# Side-chain requirements of a minibinder for an XRE family regulator

The target was an XRE family transcriptional regulator from Actinomycetes, possibly represented by a single domain. Its binding site was a largely helical surface with adjoining loops, against which a 69-residue minibinder laid two helices. All complexes were computer models, and every binding outcome was predicted from them rather than measured.

Target sequence: MARAHISEARKLAKHVKGESAAYGTLFGQGNADIHACAVELEIGEPGKAAREGSELVIPKQVAPPRASHHWQDTARAWLMAGQPSKALDALAVARKITPQYTRLHPGVLETLRGIAVTERRKTDSLSNFAGWVGMKL

Starting binder sequence: FSQRARGLAEVVELHADAIAQTVRQIVRAVRSGKSTGEEVLLLLSVLRMHQRKARLFERMLREQVEREQ

Predicted starting complex, target first:
């Protein structure tokens, strides 16, 4: 079911891309690409979701909270894939896009806690990010 | 109001703006005559996501304001 949904979303994105070429707009493609990454994570492919999510160039037509949420999801995917340092890097991208939406989001706090538990060695980057959100390590 | 309350208000506003943008995208897609039903459904799912987040952060903001009164 989830894989059939991903296939339909990708078909939609290709159709929108083809129709938007004359006007130079890709408003459907960015949303479809974000959706595909979210579904990959849902069906238990965190490594693939993280890699594709990290490589995705999000067009400006995607609203800031959706773009930032994508990077929050990518961070969670990296953590699930056992890559806490890459998870923190993805959270930093989300922070740059929407600082308050990142700092105040319960899911981000949960991901940051998971990074802290998984890190074998506390880094300056982790300590600084935790301090910024008000989390004690 | 506190920095937390102001931050939550900012997040609510971000999602209100995203909702308005997505509605315009849906209207444009329907009026163009070029969009499939599947394209419109994707945009509707994006709209619902922004609405869910707006409701979450609006609740958090209301609770924070009540604590500060």
């Amino acid at each position: 079911m989830a894989r059939a949904h991903i296939s339909e979303a990708r078909k939609l994105a290709k159709h929108v891309k083809g129709e938007s070429a004359a006007y130079g707009t890709l408003f459907g493609q960015g949303n479809a690409d974000i959706h595909a990454c979210a579904v990959e994570l849902e069906i238990g492919e965190p490594g693939k979701a993280a890699r594709e999510g990290s490589e995705l160039v999000i067009p400006k037509q995607v609203a800031p909270p959706r773009a930032s949420h994508h990077w929050q999801d990518t961070a969670r995917a990296w953590l699930m894939a056992g890559q806490p340092s890459k998870a923190l890097d993805a959270l930093a991208v989300a922070r740059k896009i929407t600082p308050q939406y990142t700092r105040l989001h319960p899911g981000v706090l949960e991901t940051l806690r998971g990074i802290a538990v998984t890190e074998r060695r506390k880094t300056d980057s982790l300590s600084n990010f935790a301090g910024w959100v008000g989390m004690k390590l | 109001f506190s920095q937390r309350a102001r931050g939550l208000a900012e997040v609510v506003e971000l999602h209100a703006d995203a909702i308005a943008q997505t509605v315009r995208q849906i209207v444009r897609a329907v009026r163009s005559g070029k969009s499939t039903g599947e394209e419109v459904l994707l945009l509707l799912s994006v709209l619902r996501m922004h609405q869910r987040k707006a409701r979450l952060f609006e609740r958090m903001l209301r609770e924070q304001v009540e604590r500060e009164q």

At the outset, the binder's first helix ran past target Leu104, Tyr101, Gln100, Thr98 and Pro65 to the backbone of Gln61. Its second helix met target Asn31, Ala32, His35 and Arg66, then Tyr101, Leu104 and His105. Each step made one or two substitutions in the current lead, the best design up to that point, and was compared with it.

## 1. Q25L and F57N

Binder Gln25, in the first helix, only grazed target Gln61, whereas Phe57, in the second, rested against target Tyr101, Leu104 and His105. Together, Q25L and F57N were predicted to compromise affinity severely.

No reliable binding arrangement emerged. Exchanging a broad aromatic ring for a small polar amide was the likelier cause, although the substitutions were not separated.

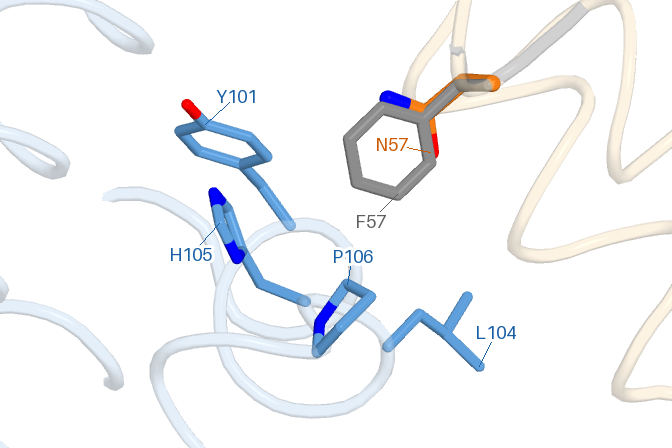
F57N laid onto the earlier design's pose near target Tyr101, Leu104 and His105, with the old side chain gray, the new one orange and target residues blue. Throughout, dashed lines are the polar contacts of just the one model drawn; the discussion ignores those that don't recur across predictions.

## 2. A18P and L42T

Ala18 in the binder's first helix touched target Pro65, and Leu42 in the second lay against target Asn31, Ala32 and His35. The variant carrying A18P and L42T showed a large loss in computed affinity.

The model could not place it with confidence. Proline interrupts helical hydrogen bonding, and threonine is shorter and more polar than leucine, so either could have been responsible.

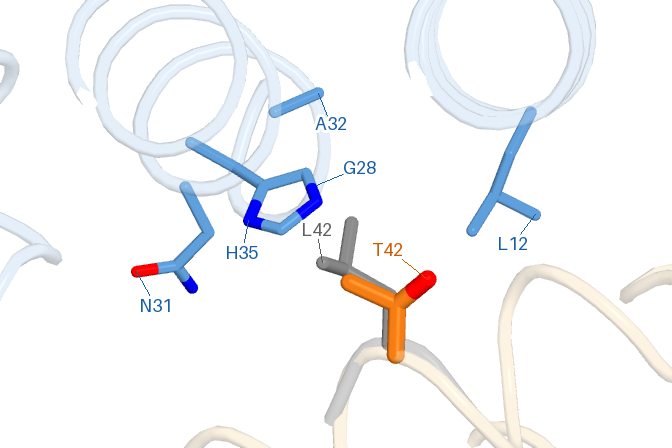
L42T superimposed on the earlier design's pose, beside target Asn31, Ala32 and His35.

## 3. F57E

This step changed only binder Phe57, the ring contacting target Tyr101, Leu104 and His105. With F57E, the design was predicted to bind far more loosely than the current lead.

Again there was no dependable pose, and here one substitution sufficed. A carboxylate is costly to withdraw from water and probably could not replace the ring on this largely aromatic and aliphatic patch.

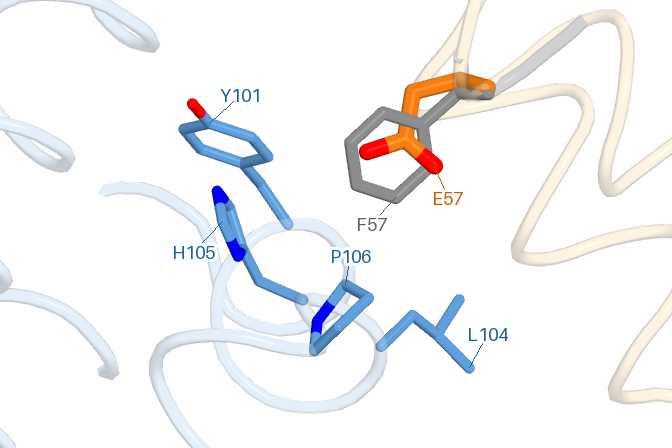
F57E laid onto the earlier design's pose, with target Tyr101, Leu104, His105 and Pro106.

## 4. K53Q

Binder Lys53, one helical turn from Phe57, made only glancing contact with target His69, Tyr101 and His105. The models read K53Q as a probable large gain in affinity, and the variant became the current lead.

Gln53 hydrogen-bonded to target Tyr101 and His105 and also packed against Tyr101. Its neutral amide, both donor and acceptor, apparently suited these polar rings better than a long, charged lysine. The pose shifted too: binder Gln21 reached target Phe27, Met49 reached His69 and His50 reached Pro65, while Ala18 left Pro65.

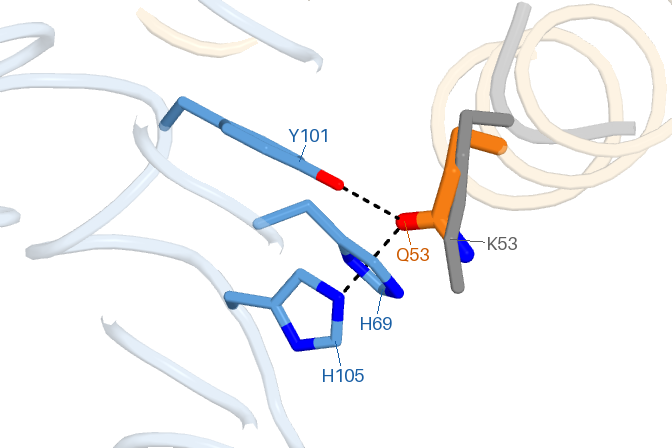
K53Q with target His69, Tyr101 and His105.

## 5. Q53S and F57I

Binder Gln53 now bridged target Tyr101 and His105, beside the contacts of Phe57 with those residues and Leu104. In the predictions, the binder bearing Q53S and F57I greatly underperformed the current lead.

Ser53 kept only the hydrogen bond to Tyr101, and Ile57 scarcely reached that ring. Binder Ala18 regained target Pro65, but Gln21 lost Phe27. Both replacements seemed too small to span the patch, though their shares of the loss were unresolved.

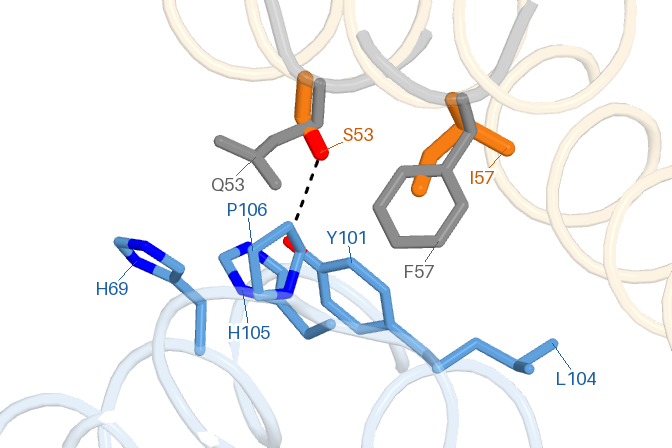
Q53S and F57I with target His69, Tyr101, Leu104 and His105.

## 6. Q21M and F57E

Binder Gln21, in the first helix, lay on target Phe27 and hydrogen-bonded to the Gln61 backbone; Phe57 still covered target Tyr101, Leu104 and His105. Combining Q21M with F57E sharply reduced predicted affinity.

No convincing complex formed. Methionine would forfeit the hydrogen bond, but F57E alone had been similarly damaging in the starting design, so little could be inferred about Q21M.

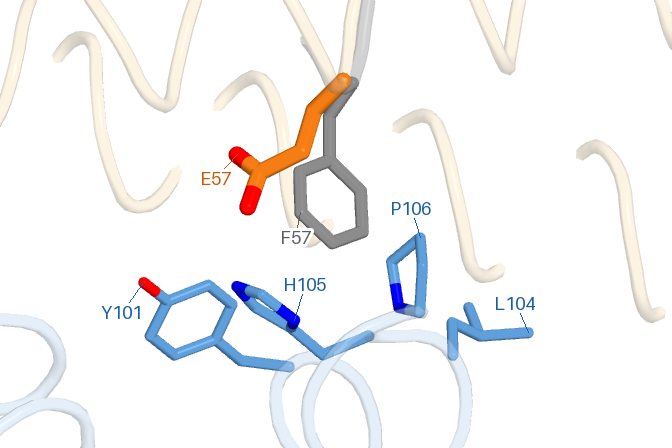
F57E superimposed on the earlier design's pose, near target Tyr101, Leu104 and His105.

## 7. H15F and Q25E

In the binder's first helix, His15 contacted target Pro65 and Tyr101, and Gln25 had come to rest on target Phe27. The variant with H15F and Q25E showed essentially no change in computed affinity.

Both new residues kept their predecessors' partners, although binder Leu42 lost target Asn31 and His50 lost Pro65. Each replacement resembled the original in shape, which perhaps mattered more here than polarity. The current lead was retained.

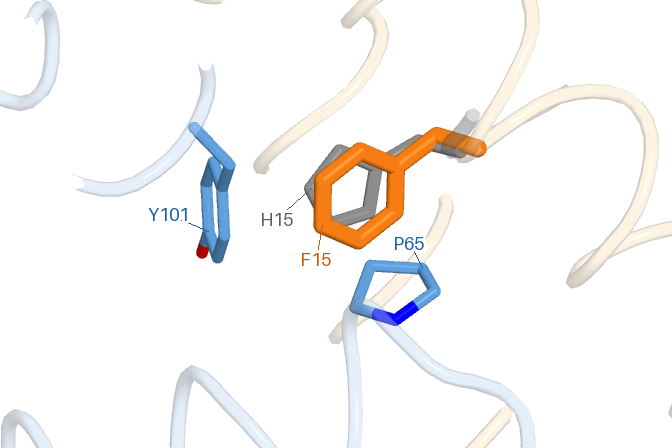
H15F with target Pro65 and Tyr101.

## 8. R28F and S45A

Arg28 in the binder's first helix had no consistent target contact, and Ser45 in the second just brushed target His35. With R28F and S45A, the design was expected to bind about as tightly as the current lead.

Phe28 found target Tyr23, Ala45 made no lasting contact, and binder Gln21 lost target Phe27. The new aromatic contact may have been offset or too peripheral to matter; neither substitution was kept.

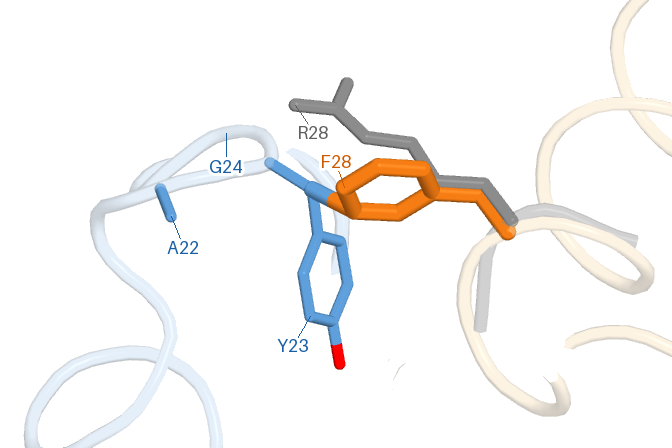
R28F beside target Ala22, Tyr23 and Gly24.

## 9. H15I and R28K

This step returned to binder His15, against target Pro65 and Tyr101, and Arg28, which had no regular partner. The modelled verdict on H15I with R28K was probably no real difference in affinity, and the current lead stood.

Ile15 touched only Tyr101, and Lys28 remained unengaged. Binder Ala18 picked up target Pro65 and Leu56 picked up Pro106, while Gln53 lost its packing on Tyr101. Position 15 thus appeared to accept either a ring or a branched aliphatic group.

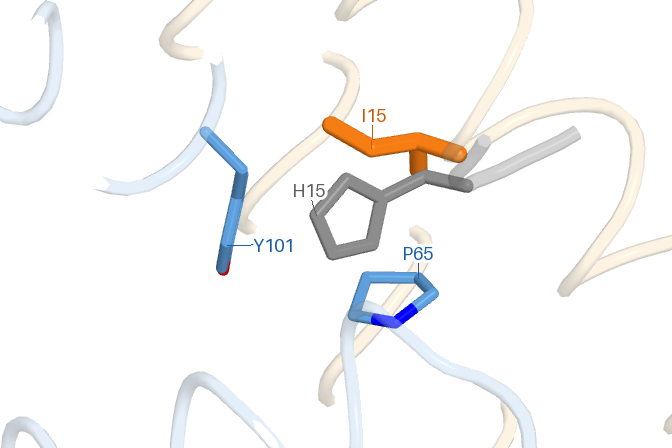
H15I with target Pro65 and Tyr101.

## 10. F57W

Binder Phe57, seated against target Tyr101, Leu104 and His105, was exchanged for a larger aromatic residue. The binder bearing F57W was predicted to underperform the current lead.

Trp57 kept all three partners, but other contacts rearranged. Binder Leu14 gained target Tyr101, Ala18 gained Pro65 and Gln21 traded Phe27 for Ala63, while Leu42 lost His35 and Met49 lost His69. The bulkier indole may have disturbed the seating of both helices, suggesting that size mattered alongside aromatic character.

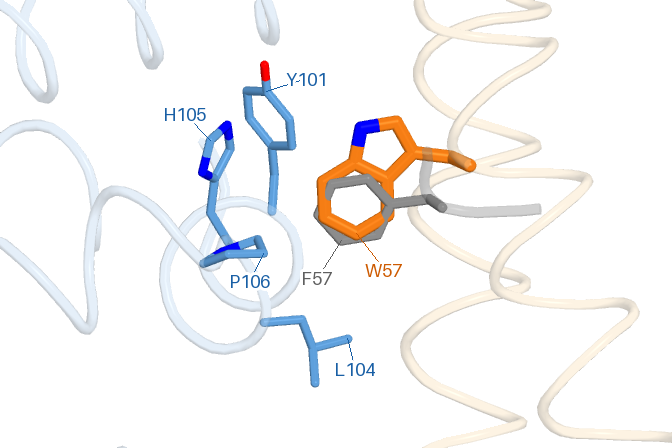
F57W with target Tyr101, Leu104, His105 and Pro106.

## 11. V11E and Q21R

Val11 in the binder's first helix nestled against target Gln100 and Tyr101, while Gln21 engaged target Phe27 and the Gln61 backbone. The V11E and Q21R pair was predicted to impair affinity severely.

The variant had no well-defined pose. Glutamate plausibly forced a charge into a close nonpolar contact, while arginine may have been too long to preserve the backbone hydrogen bond. Neither was tested alone.

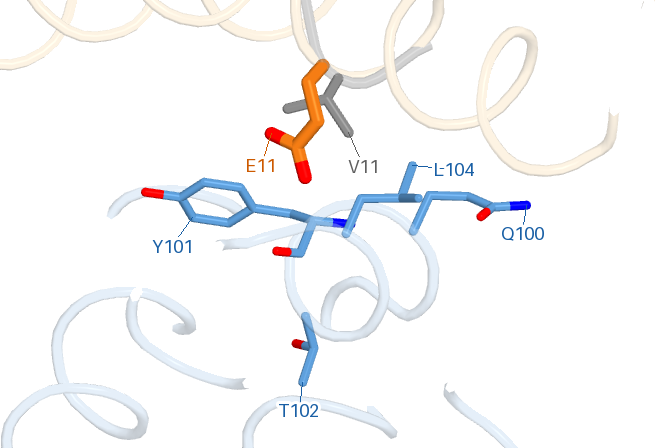
V11E laid onto the earlier design's pose, with target Gln100, Tyr101 and Leu104.

## 12. G7F

Gly7, in the binder's first helix, lightly touched target Gln100 and Leu104. Modelled against the target, variant G7F showed a large loss in affinity.

It could not be positioned reliably. The helix probably passed too close to the target here to admit a phenyl ring, so glycine's sparse contact need not have meant spare room.

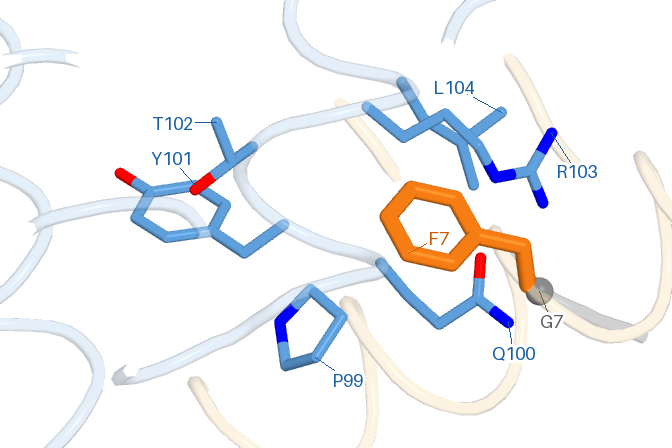
G7F superimposed on the earlier design's pose, beside target residues Pro99 to Leu104.

## 13. L14M

Binder Leu14, midway along the first helix, lay against target Pro65 and Thr98. L14M gave a binder predicted to be about as tight as the current lead, which remained in place.

Met14 preserved both contacts, presumably because its flexible chain supplied a similar nonpolar volume.

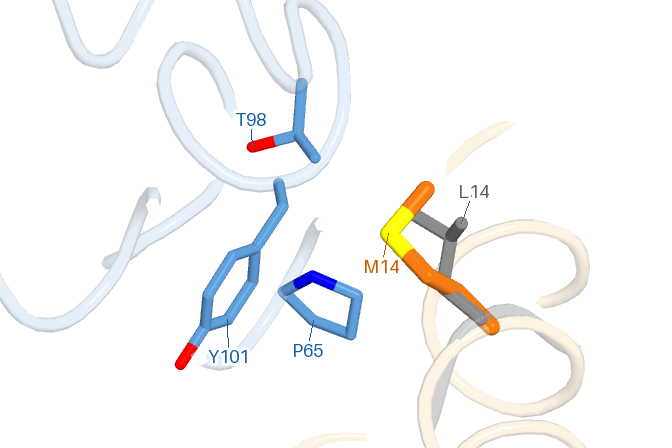
L14M with target Pro65, Thr98 and Tyr101.

## 14. R4L

Near the start of the binder's first helix, Arg4 leaned on target Leu104. The calculations suggested that R4L made no real difference to affinity, and it was not adopted.

Leu4 barely reached Leu104. Neither the positive charge nor close packing at this position therefore seemed essential.

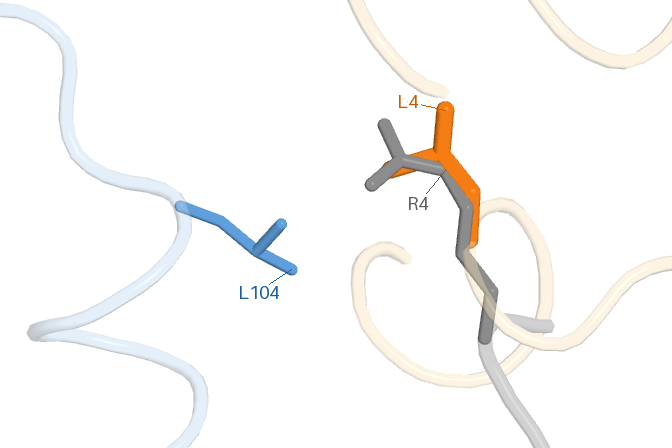
R4L with target Leu104.

## 15. R4Q and L56Y

Binder Arg4 rested on target Leu104, while Leu56, in the second helix, skimmed target His105 and Pro106. The binder bearing R4Q and L56Y fell far below the current lead in predicted affinity.

Gln4 only grazed target Arg103 and Leu104, and Tyr56 packed on Pro106. Binder Ala18 gained target Pro65, Gln21 moved from Phe27 to Ala63, and Gln25 hydrogen-bonded to the Gln61 backbone. Binder Met49 lost target His69, and Gln53 lost its packing on Tyr101. Since position 4 had tolerated leucine, the bulky tyrosine was the stronger suspect, although it was not isolated.

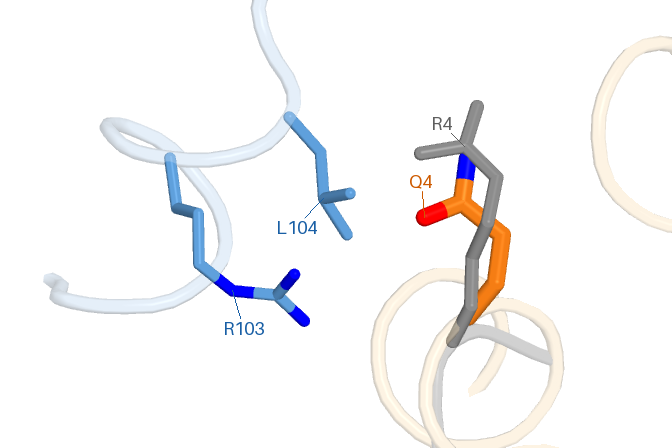
R4Q with target Arg103 and Leu104.

## 16. Q25V and M49F

Binder Gln25 contacted target Phe27, and Met49, in the second helix, lay against target Arg66 and His69. Together, Q25V and M49F boosted predicted affinity, and the variant became the current lead.

Both replacements kept the same partners, but the pose shifted. Binder Gln21 gained a hydrogen bond to target Tyr23 and Thr22 met Phe27, while Val46 lost Arg66. Valine may have offered Phe27 a compact nonpolar surface, and phenylalanine may have suited the flat groups of arginine and histidine. The credit could not be divided.

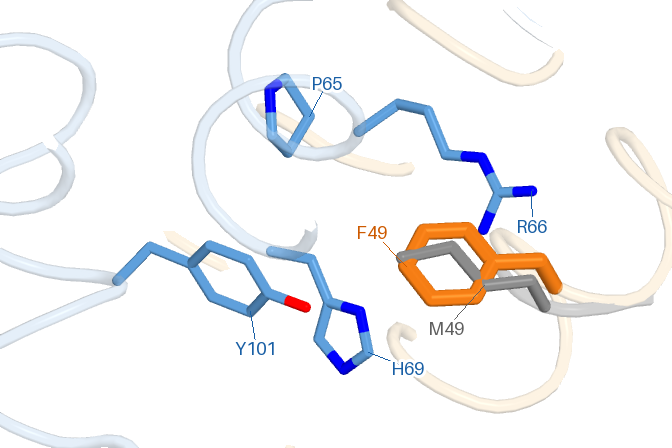
M49F with target Pro65, Arg66, His69 and Tyr101.

## The resulting design

The best design overall carried K53Q, Q25V and M49F. Its interface was modelled with confidence, and it was predicted to bind far better than the starting design.

Final binder sequence: FSQRARGLAEVVELHADAIAQTVRVIVRAVRSGKSTGEEVLLLLSVLRFHQRQARLFERMLREQVEREQ

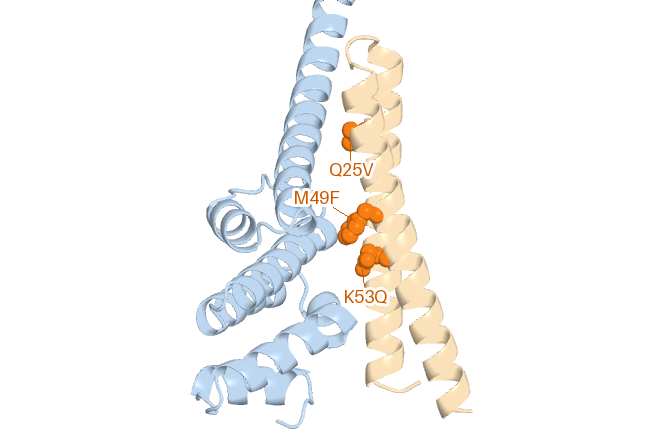
The final complex, with the target pale blue, the binder pale orange and side chains differing from the start as orange spheres.

## What the predictions favored

The clearest preferences concerned target Tyr101, Leu104 and His105. The predictions favored phenylalanine at binder position 57 and, beside it, glutamine at 53, hydrogen-bonding to both Tyr101 and His105. They also favored, as a pair, valine at 25 against target Phe27 and phenylalanine at 49 against target Arg66 and His69.

Binder Val11 on target Gln100 and Tyr101, Gln21 between Tyr23, Phe27 and Gln61, and Leu42 on Ala32 and His35 also carried the interface. Retaining them appeared prudent, although each was changed only alongside another residue. Binder positions 4, 14, 15, 28 and 45 looked more permissive.

The predictions argued against a bulky side chain at binder position 7 and against glutamate or tryptophan at 57. Less directly, they disfavored smaller residues at 53 and 57, charge at 11, proline at 18 and tyrosine at 56. Overall, they favored closely sized nonpolar side chains, with neutral amides placed to reach the target's hydrogen-bonding groups.